Reading an antibody interface on a bacterial endonuclease

The starting design is an antibody Fv whose two chains, VH and VL, sit across strands, loops and helices of a bacterial endonuclease. All structures and outcomes described here are computed predictions, and none has been measured in an experiment.

Target sequence: MNWQVYIILCSDNSLYTGISTDPERRMAQHLAGTGAKYFRGRTPLRLVYLESGHDRGSAGRREAQIKRLPLTAKRQLIAAAKFPAPQF

Starting design: VH: QVQLVQSGAEVKKPGASVKVSCKGSGYTSTDVFIHWVRQAPGQRLEWIGEISTNPIHTRYNQKFKGRVTLTVDISASTAYMELSSLRSEDTAVYYCARQDIILGEEEIWGQGTLVTVSS VL: DVVMTQSPLSLPVTPGEPASISCRSSQSLLDEEGDTQLNWYLQKPGQSPQLLIYGVSDRASGVPDRFSGSGSGTDFTLKISRVEAEDVGVYYCMQRSHGPVTFGQGTKVEIK

Numbering is sequential along each chain, not by an antibody scheme. Binder residues carry VH or VL, and residues without a chain label belong to the target.

VH Phe33 lies against Leu9, Asn13 and Leu45, with VH Pro55 and VH His57 also covering Leu45. VH Asp31 forms a salt bridge with Arg46, and VH Ile102 reaches the helical residues Ile78 and Ala79. In CDR-L1, VL Asp31 hydrogen-bonds to Tyr38, while VL Glu33 and VL Asp35 pair with Lys67 and Lys74. This design is the first template, meaning the best design so far, against which each new one is judged.

What does VL Glu33Gln do in CDR-L1?

Prediction: The edit is computed to be favorable and enters the template. Glutamine keeps the packing against Tyr16 and Tyr38 and the hydrogen bond to the Thr17 backbone. It gives up the salt bridge with Lys67, while its backbone gains a hydrogen bond to Lys74. This suggests that a neutral side chain of similar reach can serve here.

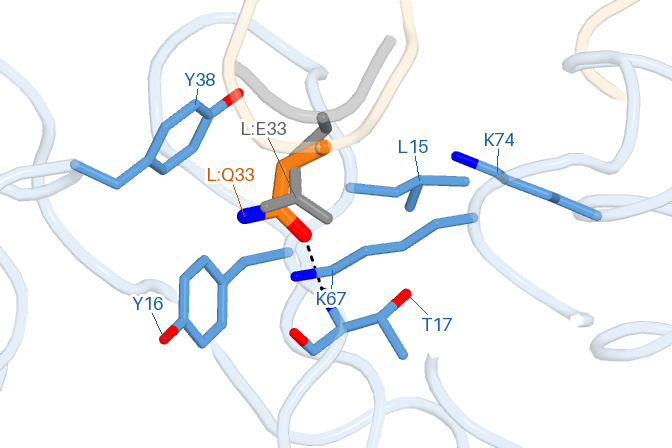
VL Glu33Gln, with the old side chain in gray, the new one in orange, and target residues including Tyr16, Tyr38 and Lys67 in blue. These views use one predicted model apiece and draw its polar contacts as dashes; the text follows the consensus of the predictions, so the two can differ.

How does the design fare with VL Asp31Val, in the same loop?

Prediction: The change is predicted to be harmless but brings no gain, so the template stays. In this template the aspartate only grazes Tyr38, whereas valine packs against it. The added nonpolar contact apparently makes little net difference.

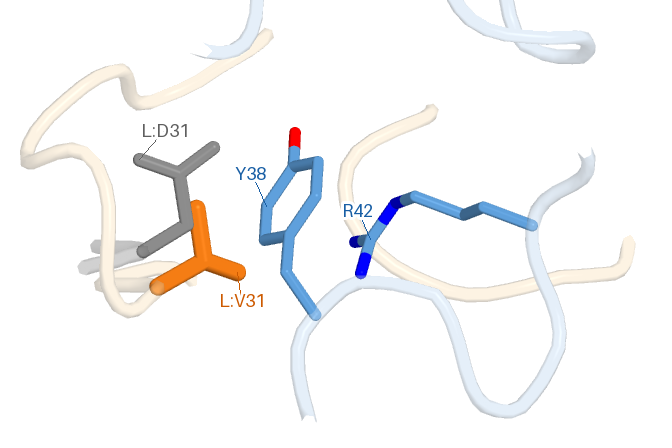
VL Asp31Val beside target Tyr38 and Arg42.

What happens when VH Ser52Thr and VH Arg59Tyr in CDR-H2 join the framework edit VL Tyr54Arg?

Prediction: The calculation disfavors the combination, and it is dropped. Threonine packs against Leu45, which serine only brushed, and VH Tyr59 rests on Asp12 as the arginine did. VL Arg54 loses the tyrosine's hydrogen bond to Thr72 and places a positive charge near Arg75. Repulsion is a plausible cause, although this design does not isolate it.

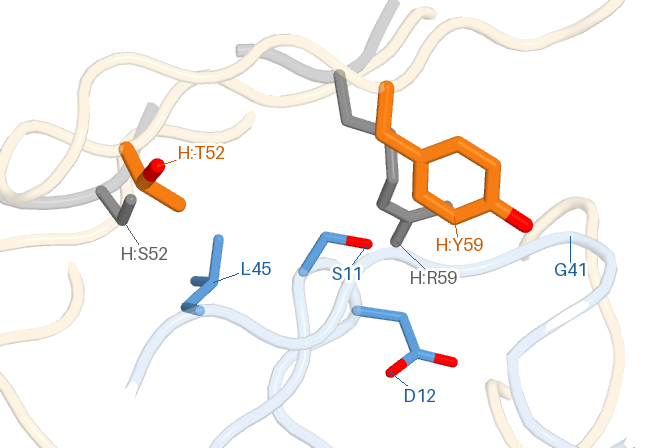
VH Arg59Tyr and VH Ser52Thr with target Ser11, Asp12, Gly41 and Leu45.

What is the effect of VL Ser97Met in CDR-L3?

Prediction: It is computed to be neutral and is not kept. Serine makes marginal contact with Arg42, and methionine forms a hydrogen bond to it. That bond uses the binder's backbone, so it need not depend on the longer side chain.

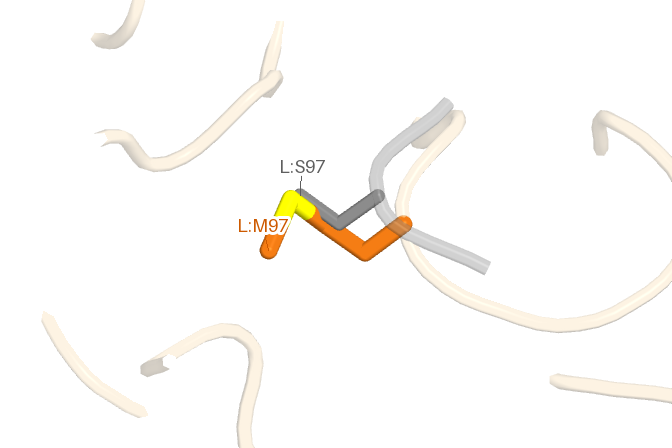
VL Ser97Met, with no target residue near enough to be drawn.

What follows from VL Glu32Leu in CDR-L1?

Prediction: The modelled stability is about the same, and the template is unchanged. Glutamate lies against Tyr38, while leucine hardly reaches it, and neighboring VL Gln33 loses its backbone hydrogen bond to Lys74. Neither contact appears decisive in this setting.

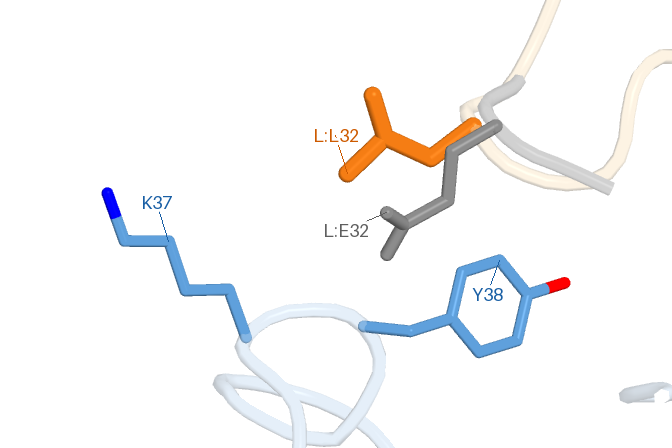
VL Glu32Leu near target Lys37 and Tyr38.

How do VL Asp31Asn in CDR-L1 and VL Val101Pro in CDR-L3 perform together?

Prediction: The pair is predicted to stabilize the complex, and both edits are carried forward. Asparagine, like aspartate, only skims Tyr38, and neither residue at VL position 101 makes lasting contact with the target. The contacts therefore do not explain the gain. Proline might restrain its loop, but neither edit can be credited alone.

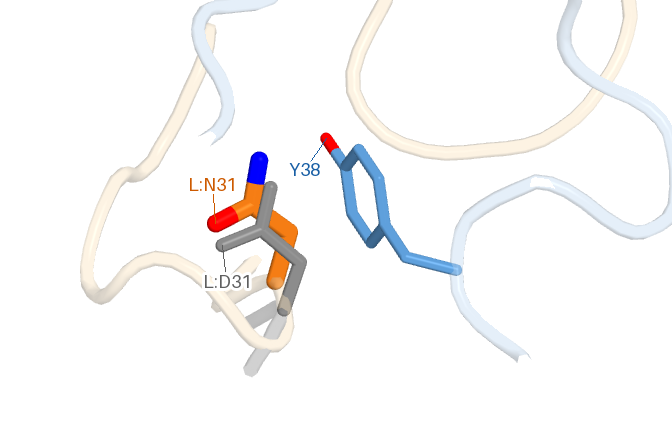
VL Asp31Asn next to target Tyr38.

What does the calculation make of VH Ser52Val in CDR-H2?

Prediction: The edit is neither favored nor disfavored, so serine stays. Both side chains sit at the limit of contact with Leu45, and the more hydrophobic valine finds no additional packing.

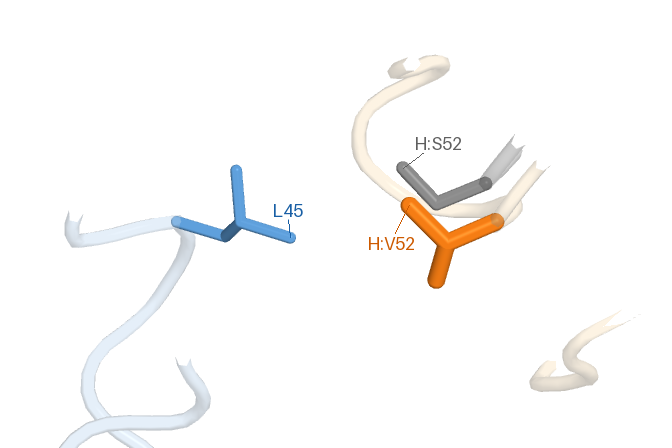
VH Ser52Val beside target Leu45.

What if VH Phe33Tyr in CDR-H1 is combined with VH Gln99Tyr in CDR-H3?

Prediction: Together they are predicted to destabilize the complex, and neither is kept. VH Tyr33 retains Leu9 and Asn13 and adds a hydrogen bond to the Cys10 backbone, but loses the packing against Leu45. VH Tyr99 rests on Asn13 without the hydrogen bond that glutamine made. Either loss could outweigh the new contacts.

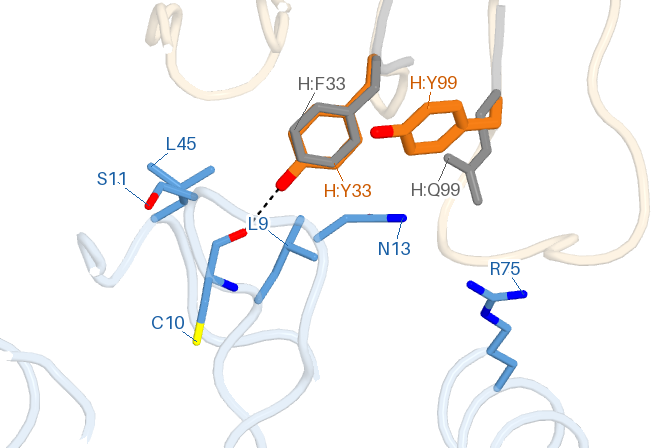
VH Phe33Tyr and VH Gln99Tyr among target residues including Leu9, Cys10, Asn13 and Leu45.

How does VL Glu32Ile in CDR-L1 compare with the template?

Prediction: This edit is computed to be unfavorable, so glutamate remains. Isoleucine packs against Tyr38 as glutamate does, and VH Ile101 even gains a backbone hydrogen bond to Arg75, which leaves the result unexplained by contacts. Since leucine was tolerated on an earlier template, loss of charge alone is an unconvincing reason.

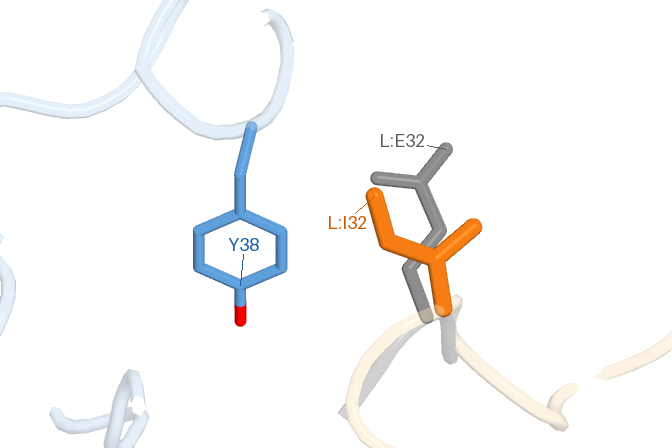
VL Glu32Ile alongside target Tyr38.

What comes of VH Ile101Ala in CDR-H3?

Prediction: The edit is predicted to be helpful and joins the template. The isoleucine's contact with Leu9 disappears, but the backbones of VH Ala101 and VH Ile102 both gain hydrogen bonds to Arg75. VH Glu105 now meets Thr72, and VL Tyr54 meets Leu71. A smaller side chain may let the loop settle closer to the target helix.

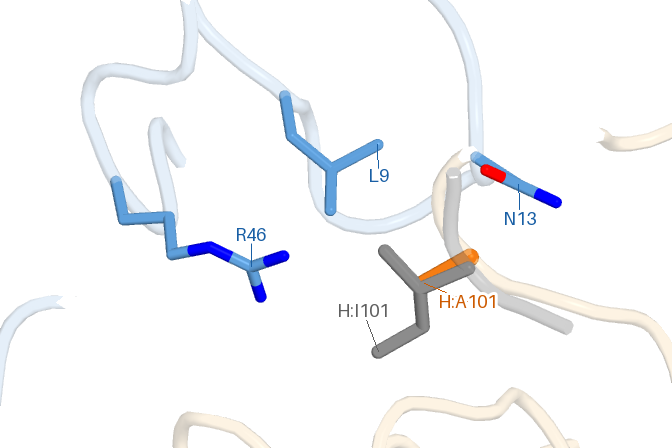
VH Ile101Ala with target Leu9, Asn13 and Arg46.

What results from combining VH Ser52Thr, VH His57Tyr and VL Gln33Glu?

Prediction: The calculation favors this design, which becomes the template. VH Tyr57 keeps the histidine's packing against Ser11, Thr43 and Leu45 and adds a hydrogen bond to Thr43. VL Glu33 recovers the Lys67 salt bridge while holding the backbone bond to Lys74, and VH Thr52, like serine, scarcely contacts Leu45.

CDR-H3 contacts also shift. The backbone bond of VH Ala101 moves from Arg75 to Asn13, VH Gln99 gains packing with Asn13, and VH Ile102 reaches Val48. The recently gained contacts with Thr72 and Leu71 are lost. The added polar interactions may account for the improvement, but no edit is isolated, so this does not show that glutamate beats glutamine by itself.

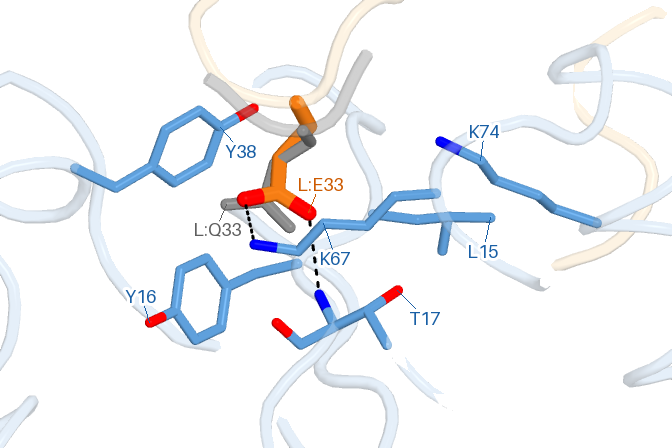
VL Gln33Glu among target residues including Tyr16, Tyr38, Lys67 and Lys74.

How does the complex respond to VH Phe33Leu with VL Asp35Asn?

Prediction: The pair is predicted to destabilize it greatly and is set aside. Phenylalanine spans Leu9, Ser11, Asn13 and Leu45, whereas leucine only brushes Asn13. In CDR-L1, asparagine trades the Lys74 salt bridge and Leu71 packing for faint contacts. VH Ile102 picks up Leu9, but other losses include the salt bridge from VH Glu105 to Arg75. Both the missing ring and the missing charge may contribute.

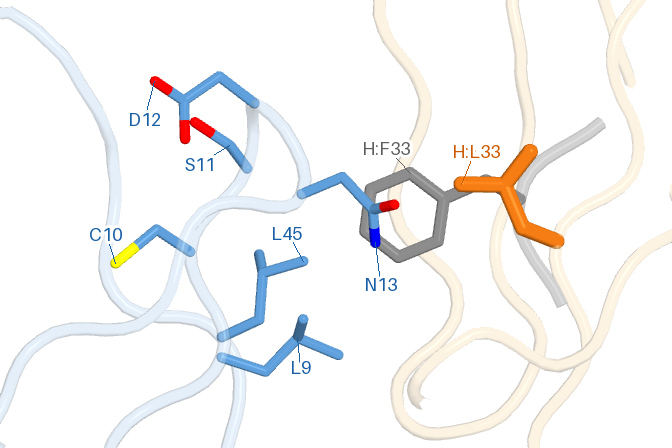
VH Phe33Leu facing target residues including Leu9, Ser11, Asn13 and Leu45.

What do VH Tyr57Ser, VL Glu33Asn and VL Gln37Asn do as a set?

Prediction: They are computed to be strongly unfavorable, and the template stands. Serine keeps only a trace of contact with Leu45, losing Ser11 and Thr43. VL Asn33 hydrogen-bonds to the backbones of Leu15 and Thr17 but loses Tyr38 and Lys67. VL Asn37 gives up the glutamine's hydrogen bond to the Asp12 backbone and most of its contact with Leu71. All three side chains are shorter, so insufficient reach is a reasonable inference.

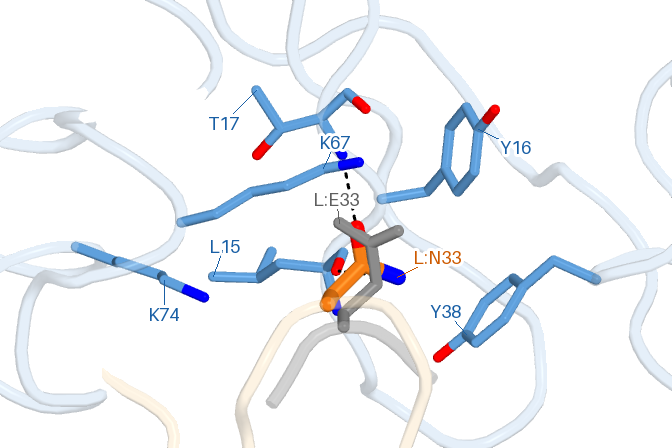
VL Glu33Asn with target residues including Leu15, Thr17, Tyr38 and Lys67.

Where does VH Pro55Ile in CDR-H2 leave the design?

Prediction: This single edit is predicted to be very harmful, so proline stays. Proline sits against Leu45, while isoleucine only grazes Leu45 and Arg46. Adjacent VH Asn54 loses its backbone hydrogen bond to Arg46, and CDR-H3 loses some contacts with Asn13. New contacts elsewhere with Leu9 and Arg75 evidently do not compensate. Proline probably holds the loop in a shape that suits this strand.

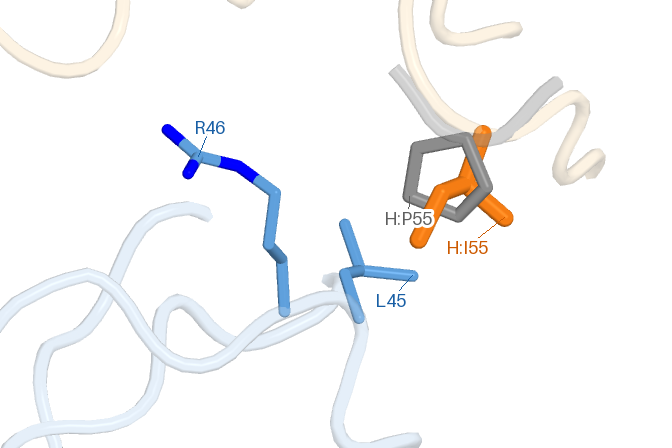
VH Pro55Ile beside target Leu45 and Arg46.

What happens with VH Tyr57Phe and VH Ala101Ile together?

Prediction: The calculation strongly disfavors the pair, and neither is adopted. Phenylalanine preserves the ring's packing but has no hydroxyl, and the hydrogen bond to Thr43 is gone. Isoleucine regains Leu9 but loses the backbone bond to Asn13, while packing of VH Gln99 against Asn13 and of VH Leu103 against Arg75 also disappears. This agrees with the earlier preference for alanine, though the cost cannot be divided between the edits.

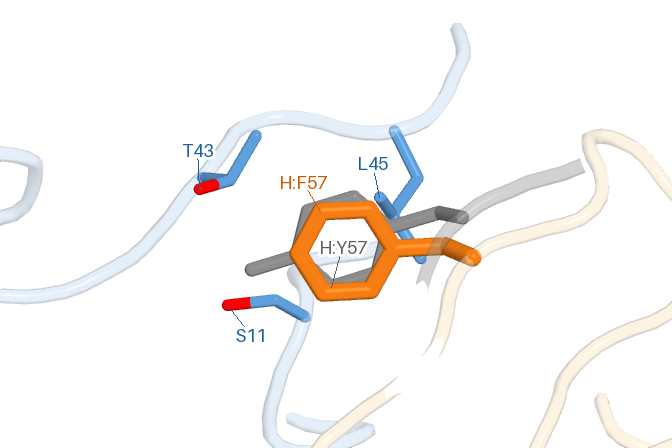
VH Tyr57Phe against target Ser11, Thr43 and Leu45.

The best design overall carries VH Ser52Thr, VH His57Tyr, VH Ile101Ala, VL Asp31Asn and VL Val101Pro, with VL Glu33 back as it began. It is computed to be far more favorable than the start, and its interface is predicted with confidence.

Final design: VH: QVQLVQSGAEVKKPGASVKVSCKGSGYTSTDVFIHWVRQAPGQRLEWIGEITTNPIYTRYNQKFKGRVTLTVDISASTAYMELSSLRSEDTAVYYCARQDAILGEEEIWGQGTLVTVSS VL: DVVMTQSPLSLPVTPGEPASISCRSSQSLLNEEGDTQLNWYLQKPGQSPQLLIYGVSDRASGVPDRFSGSGSGTDFTLKISRVEAEDVGVYYCMQRSHGPPTFGQGTKVEIK

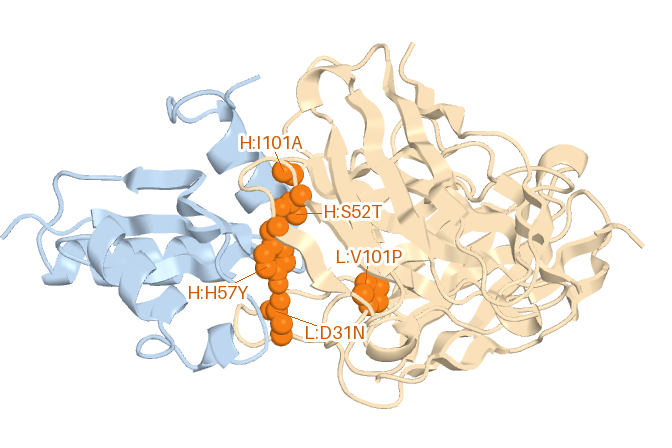
The whole final complex, with the target in pale blue, the binder in pale orange and side chains that differ from the start as orange spheres.

Over the target's Leu9, Asn13 and Leu45 surface, the predictions favor rings: phenylalanine at VH 33, proline at VH 55 and tyrosine at VH 57, which also hydrogen-bonds to Thr43. In CDR-H3 they favor a small residue at VH 101, with glutamine at VH 99 bonding to Asn13. The proline and the alanine have the clearest support, because each is tested by a single edit.

Around this patch, the favored design meets basic residues with acidic ones: VH Asp31 with Arg46, VH Glu105 with Arg75, VL Glu32 with Arg42 and VL Asp35 with Lys74. VL 33 suits a long polar side chain, either glutamate or glutamine, and VL Gln37 reaches the Asp12 backbone. VH 52, VL 31 and VL 97 tolerate some variation. The predictions argue against isoleucine at VH 55, VH 101 or VL 32. On the less direct evidence of combined edits, they also discourage shortening the main contact side chains, placing tyrosines at both VH 33 and VH 99, or bringing positive charge close to Arg75.